# Fitting a minibinder to V-type sodium ATPase subunit E

A tyrosine sat on a loop at one end of a binding site built mostly from helices. The site belonged to our target, V-type sodium ATPase subunit E from Carnobacterium, and facing it was a 63-residue minibinder. All structures and effects here came from computation, not experiment.

Target sequence: MSDLKLLTDRLIENKKSEVQDKINEAEAEKEQLLAESAENLAEEKAKQIILIDSRLARKFEQDKHTLQINKRNQLLSEKQKVLTIVFNEAEKQMNQWTDSEFQQFLLAVLKQHKDSESIELIVGQESVNKVSNDWIDKVAKEVVNVQLSTKTISKKNGFILKKSGIQYNYLFDELVKDIKGQLVSSVSKQLFD

Starting binder: DDDETRERLIREAVELIKLMIMVAAAARGHDDDPPPPLLPPLMPIFKDKVDELARLVRAERRR

A model of the two together, with the target as the first chain:
């Protein structure tokens, strides 16, 4: 009886020890898996923080660049308003030139065509009263061979010179348009920067 | 004061543009294909006038 009980108790204790070892192994494995998972999550968090910081730095630079562009565009808009006032007033003043001022400008232009054989002068309708056949005959023809056309250019100030099939446009609205275009295209960095 | 300064600057800028137009027009026809030339020496003076006007207008808006 004692030998059977002793053997049975030994078998039970051996089984308890075996089960406890498996429990300890399972807990150790669980603890290692949790530690590895925690390390992996910490590593992922660190990587995500770096990515978030990089993305925020890029957005800051994009917003800064956008703000600089908007400030420049606002300044350009104010300069354009000022330029519109200046060009409109300049054209208005040229349209209101006295006969003497108009004739001085016309003579300066005619002198640049002095070597031409024949020039037809076509005057804008709004400027026609600022020249006459008498003025052409007594003053302009002393400089260059010019004929005053019977044609005018409807609703325009200034004149056109026609020679050898080529038209030279000196209409005041076209002169203002041309100088405005040159200022915008040739020197926009200097004027609008 | 500021209104007088603005009107003076506009007047000066207008006179400069008229001068640039007249010189460009008088130089036209010098070559067979006469583009209107700019006068490089007058460009900085005109730019300074426009910049001063733009600063005055901007300062007035800030008030």
């Amino acid at each position: 009886m004692s030998d059977l009980k002793l053997l049975t108790d030994r078998l039970i204790e051996n089984k308890k020890s075996e089960v406890q070892d498996k429990i300890n192994e399972a807990e150790a494995e669980k603890e290692q898996l949790l530690a590895e998972s925690a390390e992996n999550l910490a590593e992922e968090k660190a990587k995500q923080i770096i990515l978030i910081d990089s993305r925020l730095a890029r957005k800051f630079e994009q917003d800064k660049h956008t703000l600089q562009i908007n400030k420049r565009n606002q300044l350009l808009s104010e300069k354009q308003k000022v330029l519109t006032i200046v060009f409109n007033e300049a054209e208005k003043q040229m349209n209101q030139w006295t006969d003497s001022e108009f004739q001085q400008f016309l003579l300066a232009v005619l002198k640049q065509h002095k070597d031409s054989e024949s020039i037809e002068l076509i005057v804008g309708q709004e400027s026609v009263n600022k020249v006459s056949n008498d003025w052409i005959d007594k003053v302009a023809k002393e400089v260059v061979n010019v004929q005053l056309s019977t044609k005018t250019i409807s609703k325009k100030n200034g004149f056109i010179l026609k020679k050898s099939g080529i038209q030279y446009n000196y209409l005041f609205d076209e002169l203002v348009k041309d100088i405005k275009g040159q200022l915008v295209s040739s020197v926009s960095k200097q004027l609008f920067d | 004061d500021d209104d007088e300064t603005r009107e003076r600057l506009i007047r000066e800028a207008v006179e400069l543009i008229k001068l640039m137009i007249m010189v460009a027009a008088a130089a036209r026809g010098h070559d067979d294909d006469p583009p209107p030339p700019l006068l490089p020496p007058l460009m900085p003076i005109f730019k300074d006038k426009v910049d001063e006007l733009a600063r005055l207008v901007r300062a007035e808006r800030r008030r």

That tyrosine was Y170. Residues numbered up to 63 below belong to the binder, and all higher numbers to the target. Each design was made from, and compared with, the best so far, which we call the baseline.

## 1. I21Y

We began in the binder's first helix, where I21 nestled among the target's M94, L175, V176 and I179. The mutation I21Y was predicted to impair binding severely. No reliable placement emerged for the binder, probably because a large ring with a hydroxyl did not fit this hydrophobic pocket.

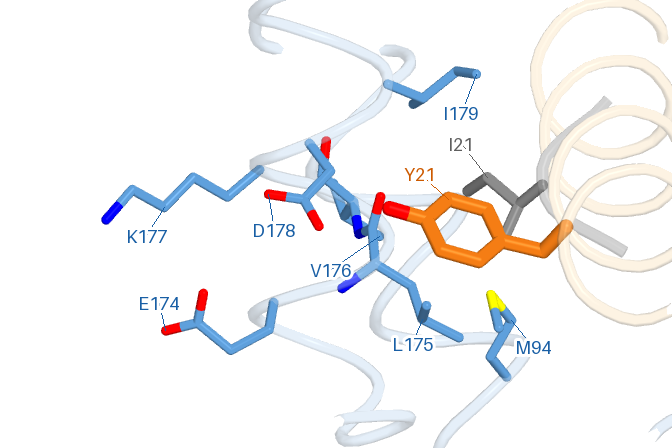
I21Y laid onto the earlier pose near M94, L175, V176 and I179, with the old side chain gray, the new one orange and target residues blue. Here and below, any dashes link polar atoms that lie close in one sampled model; the text follows the consensus of the predictions, so the two can differ.

## 2. I17T

One turn back, I17 rested against F87 and A90. With I17T, the modelled interaction got stronger, and this became the baseline. Threonine kept both partners, while the binder's F46 newly reached F87. A smaller branched side chain may have let the neighbouring ring settle in, though the contacts did not establish that.

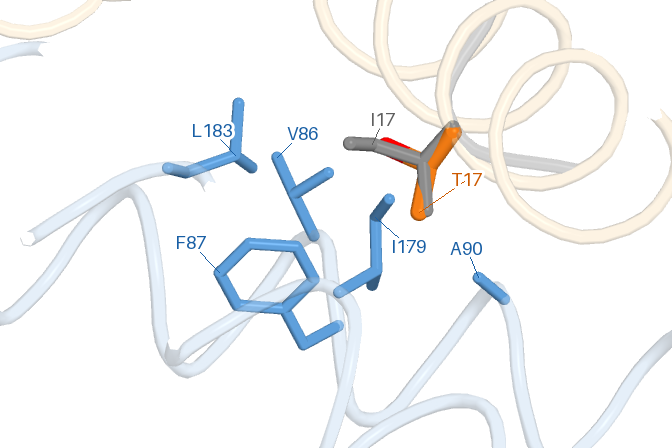
I17T beside target residues V86, F87, A90, I179 and L183.

## 3. D31K

D31, in the binder's loop, lay near the similarly charged D115. Reversing its charge with D31K left predicted binding about the same, so the baseline stood. Lysine found no lasting partner, suggesting that the original repulsion had cost little.

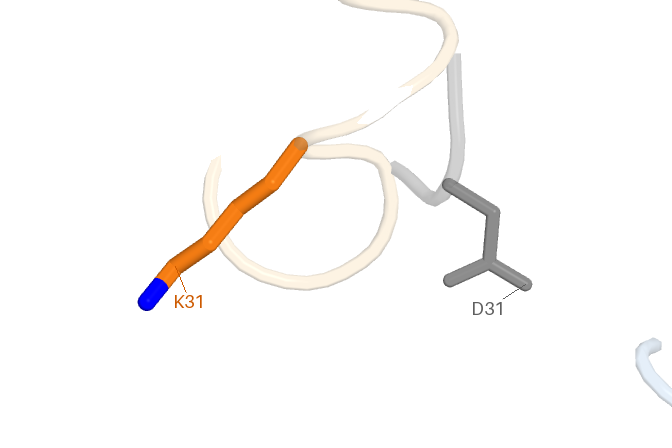
D31K, with the old binder laid onto the new pose and no target residue near enough to draw.

## 4. R28K, L39F, M43Q

R28 hydrogen-bonded to the backbone of N169, leaned on Y170 and formed a salt bridge with D178. In the second helix, L39 touched I179, and M43 met Q182 and L183. Together, R28K, L39F and M43Q made no appreciable difference to predicted binding and were not kept.

Lysine lost only the salt bridge, phenylalanine added Q182, and glutamine just grazed L183 and S186. These positions may have been tolerant, or gains and losses may have cancelled.

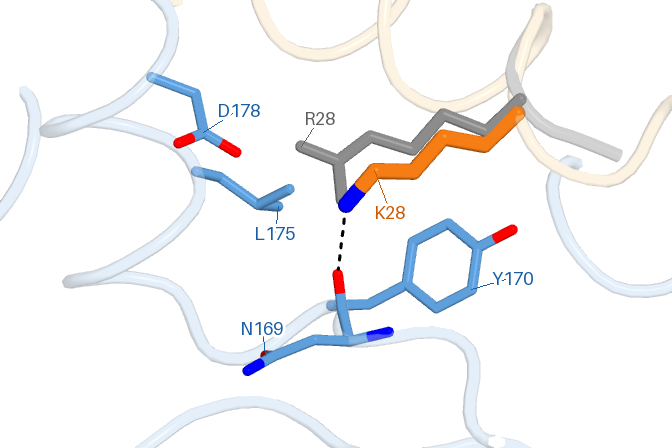
R28K with target residues N169, Y170, L175 and D178.

## 5. V14L, L39M, R58Q

V14 lay against V86, E89 and A90, L39 against I179, and R58 only brushed K71, Q74 and L75. The design with V14L, L39M and R58Q was a far poorer predicted binder. Its position on the target could not be modelled with confidence. Leucine may have crowded the helix face that valine fitted, but no mutation here was tested alone.

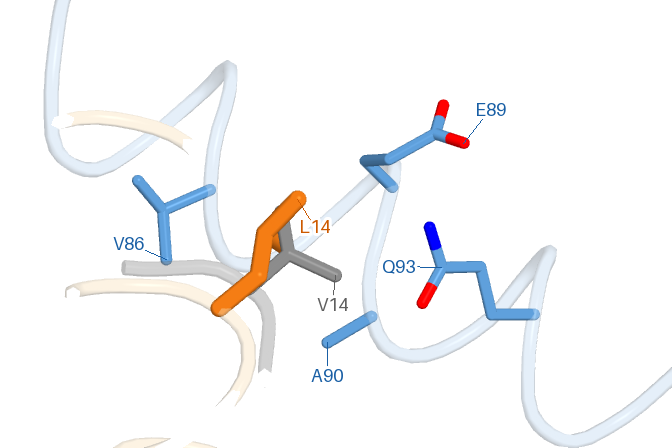
V14L facing target residues V86, E89, A90 and Q93.

## 6. I21V, A25T, L39M

I21 occupied its hydrophobic pocket, A25 sat against F105 and Y170, and L39 met I179. Combining I21V, A25T and L39M was predicted to diminish binding sharply.

Valine and threonine kept the old partners, but methionine only skimmed I179 and Q182. R28 lost Y170, although H30 gained contacts with Q112 and F46 with V86. A hydroxyl among aromatic rings, or looser packing at position 39, might have been responsible.

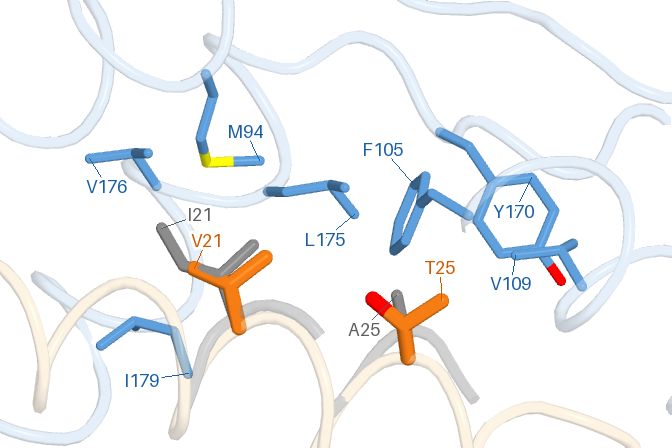
I21V and A25T among target residues M94, F105, Y170, L175, V176 and I179.

## 7. I21L, A26Q, F46M

Next to the pocket holding I21, A26 touched Q112, while F46 on the second helix lay across L83, F87 and L183. With I21L, A26Q and F46M, the modelled interaction got much weaker.

Leucine lost M94, glutamine stayed with Q112, and methionine left the ring's partners for a faint contact with L191. Poorer filling of both hydrophobic sites was a plausible cause, though their shares could not be separated.

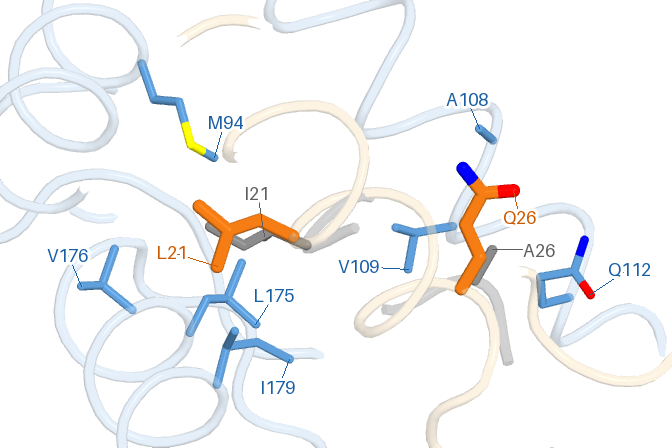
I21L and A26Q near target residues M94, Q112, L175, V176 and I179.

## 8. L39A

L39A, on its own, trimmed the leucine that covered I179. This design was predicted to bind worse. Alanine made no persistent contact, so the position probably needed enough nonpolar length to reach the target.

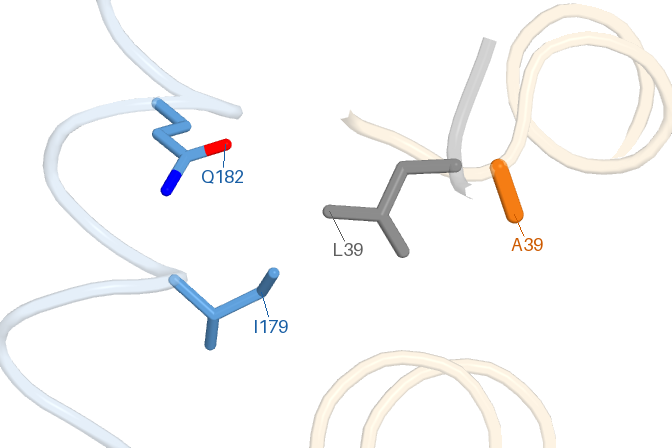
L39A opposite target residues I179 and Q182.

## 9. A54I

Further along the second helix, A54 sat against E78 and K79. Predicted binding held roughly level with A54I, and alanine stayed. Isoleucine touched only K79, and its added bulk apparently earned little beside these charged residues.

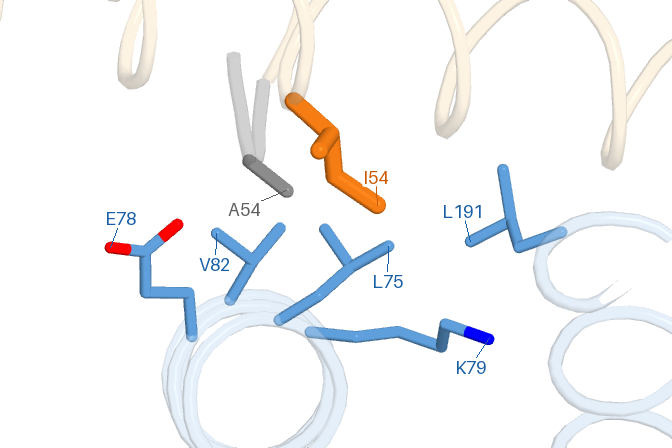
A54I with target residues L75, E78, K79, V82 and L191.

## 10. A26I, M43K, L53H

A26 touched Q112, M43 met Q182 and L183, and L53 covered V82. The mutations A26I, M43K and L53H gave a much poorer predicted binder.

The binder shifted on the target. Isoleucine reached A108 as well as Q112, lysine had no stable partner, and histidine moved to L183, while M20 and L39 both lost I179. Putting polar groups in place of two hydrophobic side chains may have unseated the second helix.

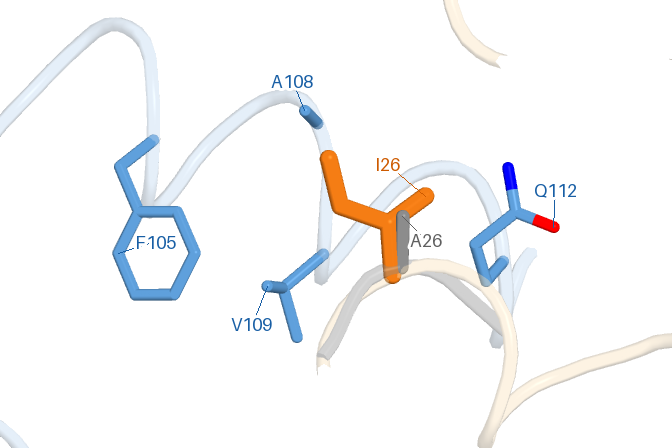
A26I near target residues F105, A108, V109 and Q112.

## 11. M22D, H30I, D31E

M22, in the first helix, lay against W97 and F105. In the loop, H30 hydrogen-bonded to Q112 and D31 sat near D115. Together, M22D, H30I and D31E were predicted to impair binding greatly, leaving no dependable bound arrangement. A charge against aromatic rings seemed the likeliest problem, although isoleucine also could not make histidine's side-chain hydrogen bond.

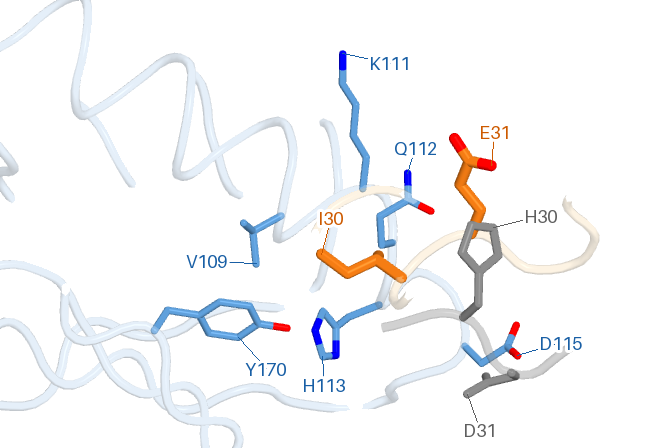
H30I and D31E laid onto the earlier pose near target residues Q112, H113 and D115.

## 12. F46L

F46L changed only the ring that spanned L83, F87 and L183. The modelled interaction got weaker. Of those partners, leucine retained just L183, and M20 lost I179, despite small gains at A25 and V50. Like methionine earlier, leucine seemed unable to cover the patch as the broad ring did.

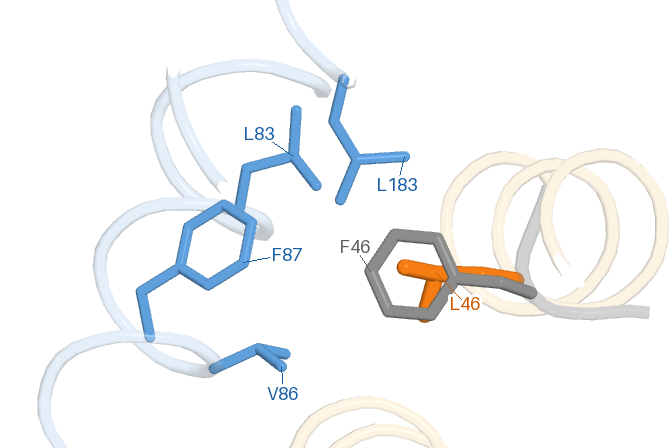
F46L among target residues L83, V86, F87 and L183.

## 13. I21V

We returned to I21, between M94, L175, V176 and I179, with I21V alone. It was predicted to bind about as well as the baseline, which was retained. Valine preserved every partner, and F46 gained V86. The pocket apparently accepted a smaller β-branched residue, which pointed to A25T, L39M or the combination as the trouble in design 6.

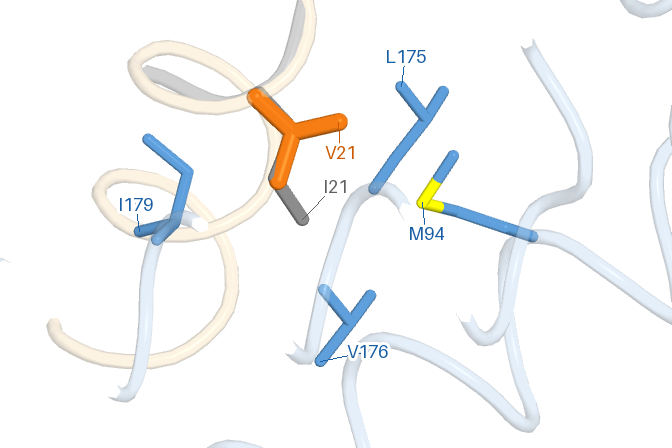
I21V with target residues M94, L175, V176 and I179.

## 14. R61H

Near the binder's end, R61 formed a salt bridge with E78 but also lay close to the positive K81. R61H brought no real change in predicted binding and was set aside. Histidine made only glancing contact with E78, so losing an attraction and a repulsion together may have evened out.

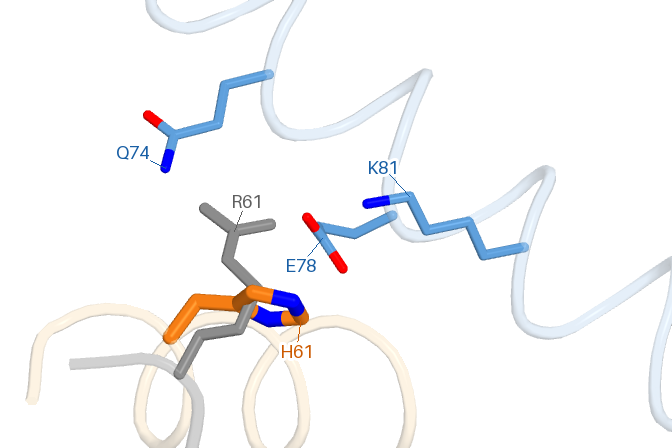
R61H near target residues Q74, E78 and K81.

## 15. A25F, R28L, M43V

A25 faced F105 and Y170, R28 engaged N169, Y170 and D178, and M43 met Q182 and L183. A25F, R28L and M43V were together predicted to diminish binding drastically. No trustworthy complex resulted. Phenylalanine may have overfilled alanine's space, and leucine could not supply arginine's polar interactions, but the cause remained unresolved.

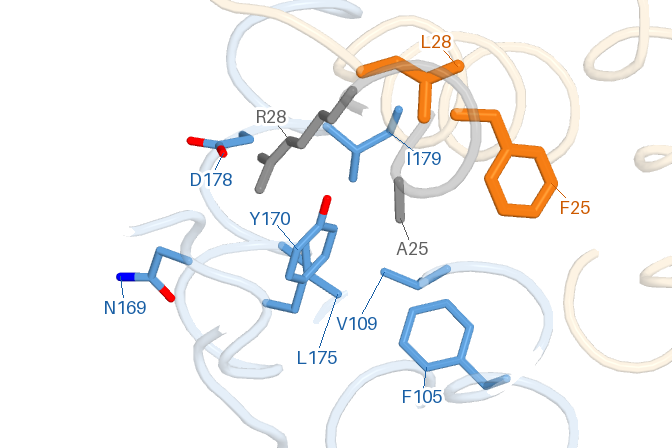
A25F and R28L laid onto the earlier pose near target residues F105, N169, Y170, L175 and D178.

## 16. A25V, A26I, V57S

A25 again faced F105 and Y170, A26 touched Q112, and V57 lightly brushed E78 and V82. The design with A25V, A26I and V57S was predicted to boost binding and became the baseline.

Valine added L175, the backbone of I26 hydrogen-bonded to Q112, and serine only grazed E78. F46 gained V86 and K47 gained L191, while M22 lost W97 and R28 lost Y170. Modest nonpolar growth at position 25 may have filled spare room, where threonine had offered similar size with a hydroxyl. Still, no single mutation could be credited.

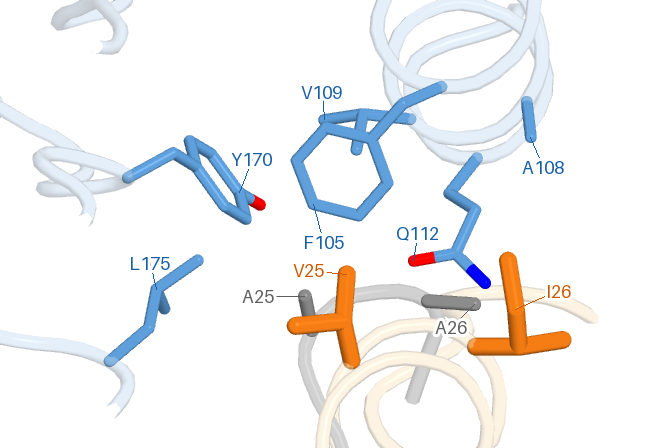
A25V and A26I beside target residues F105, Q112, Y170 and L175.

## What this target wants

The best design overall was design 16, carrying I17T, A25V, A26I and V57S. It was predicted to bind far better than the starting binder, with a confidently modelled interface.

Final binder: DDDETRERLIREAVELTKLMIMVAVIARGHDDDPPPPLLPPLMPIFKDKVDELARLSRAERRR

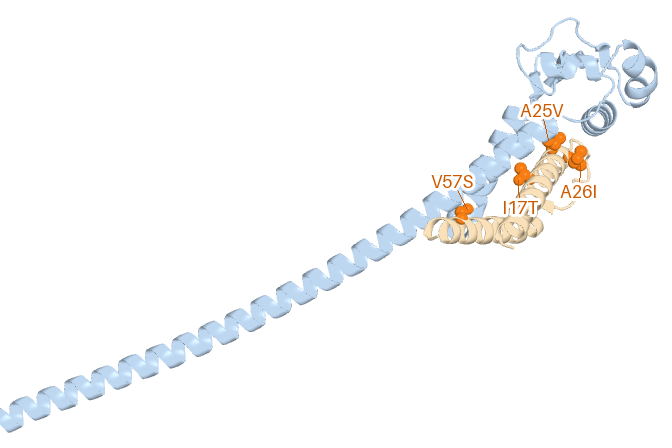
The final complex, with the target pale blue, the binder pale orange and the side chains that differ from the start as orange spheres.

The predictions favored a closely fitted hydrophobic core. Binder position 21 suited isoleucine or valine against M94, L175, V176 and I179. Position 46 suited phenylalanine across L83, F87 and L183, and position 39 needed more reach than alanine toward I179. Threonine was preferred to isoleucine at 17, beside F87 and A90. Valine at 25, against F105, Y170 and L175, and isoleucine at 26 were favored as part of a group. Around the rim, single mutations at 31, 54 and 61 changed little.

The clearest things to avoid, by these predictions, were tyrosine at 21, alanine at 39 and leucine at 46. Combined mutations also cautioned, less firmly, against a ring at 25 and against charged or polar replacements for M22 and L53.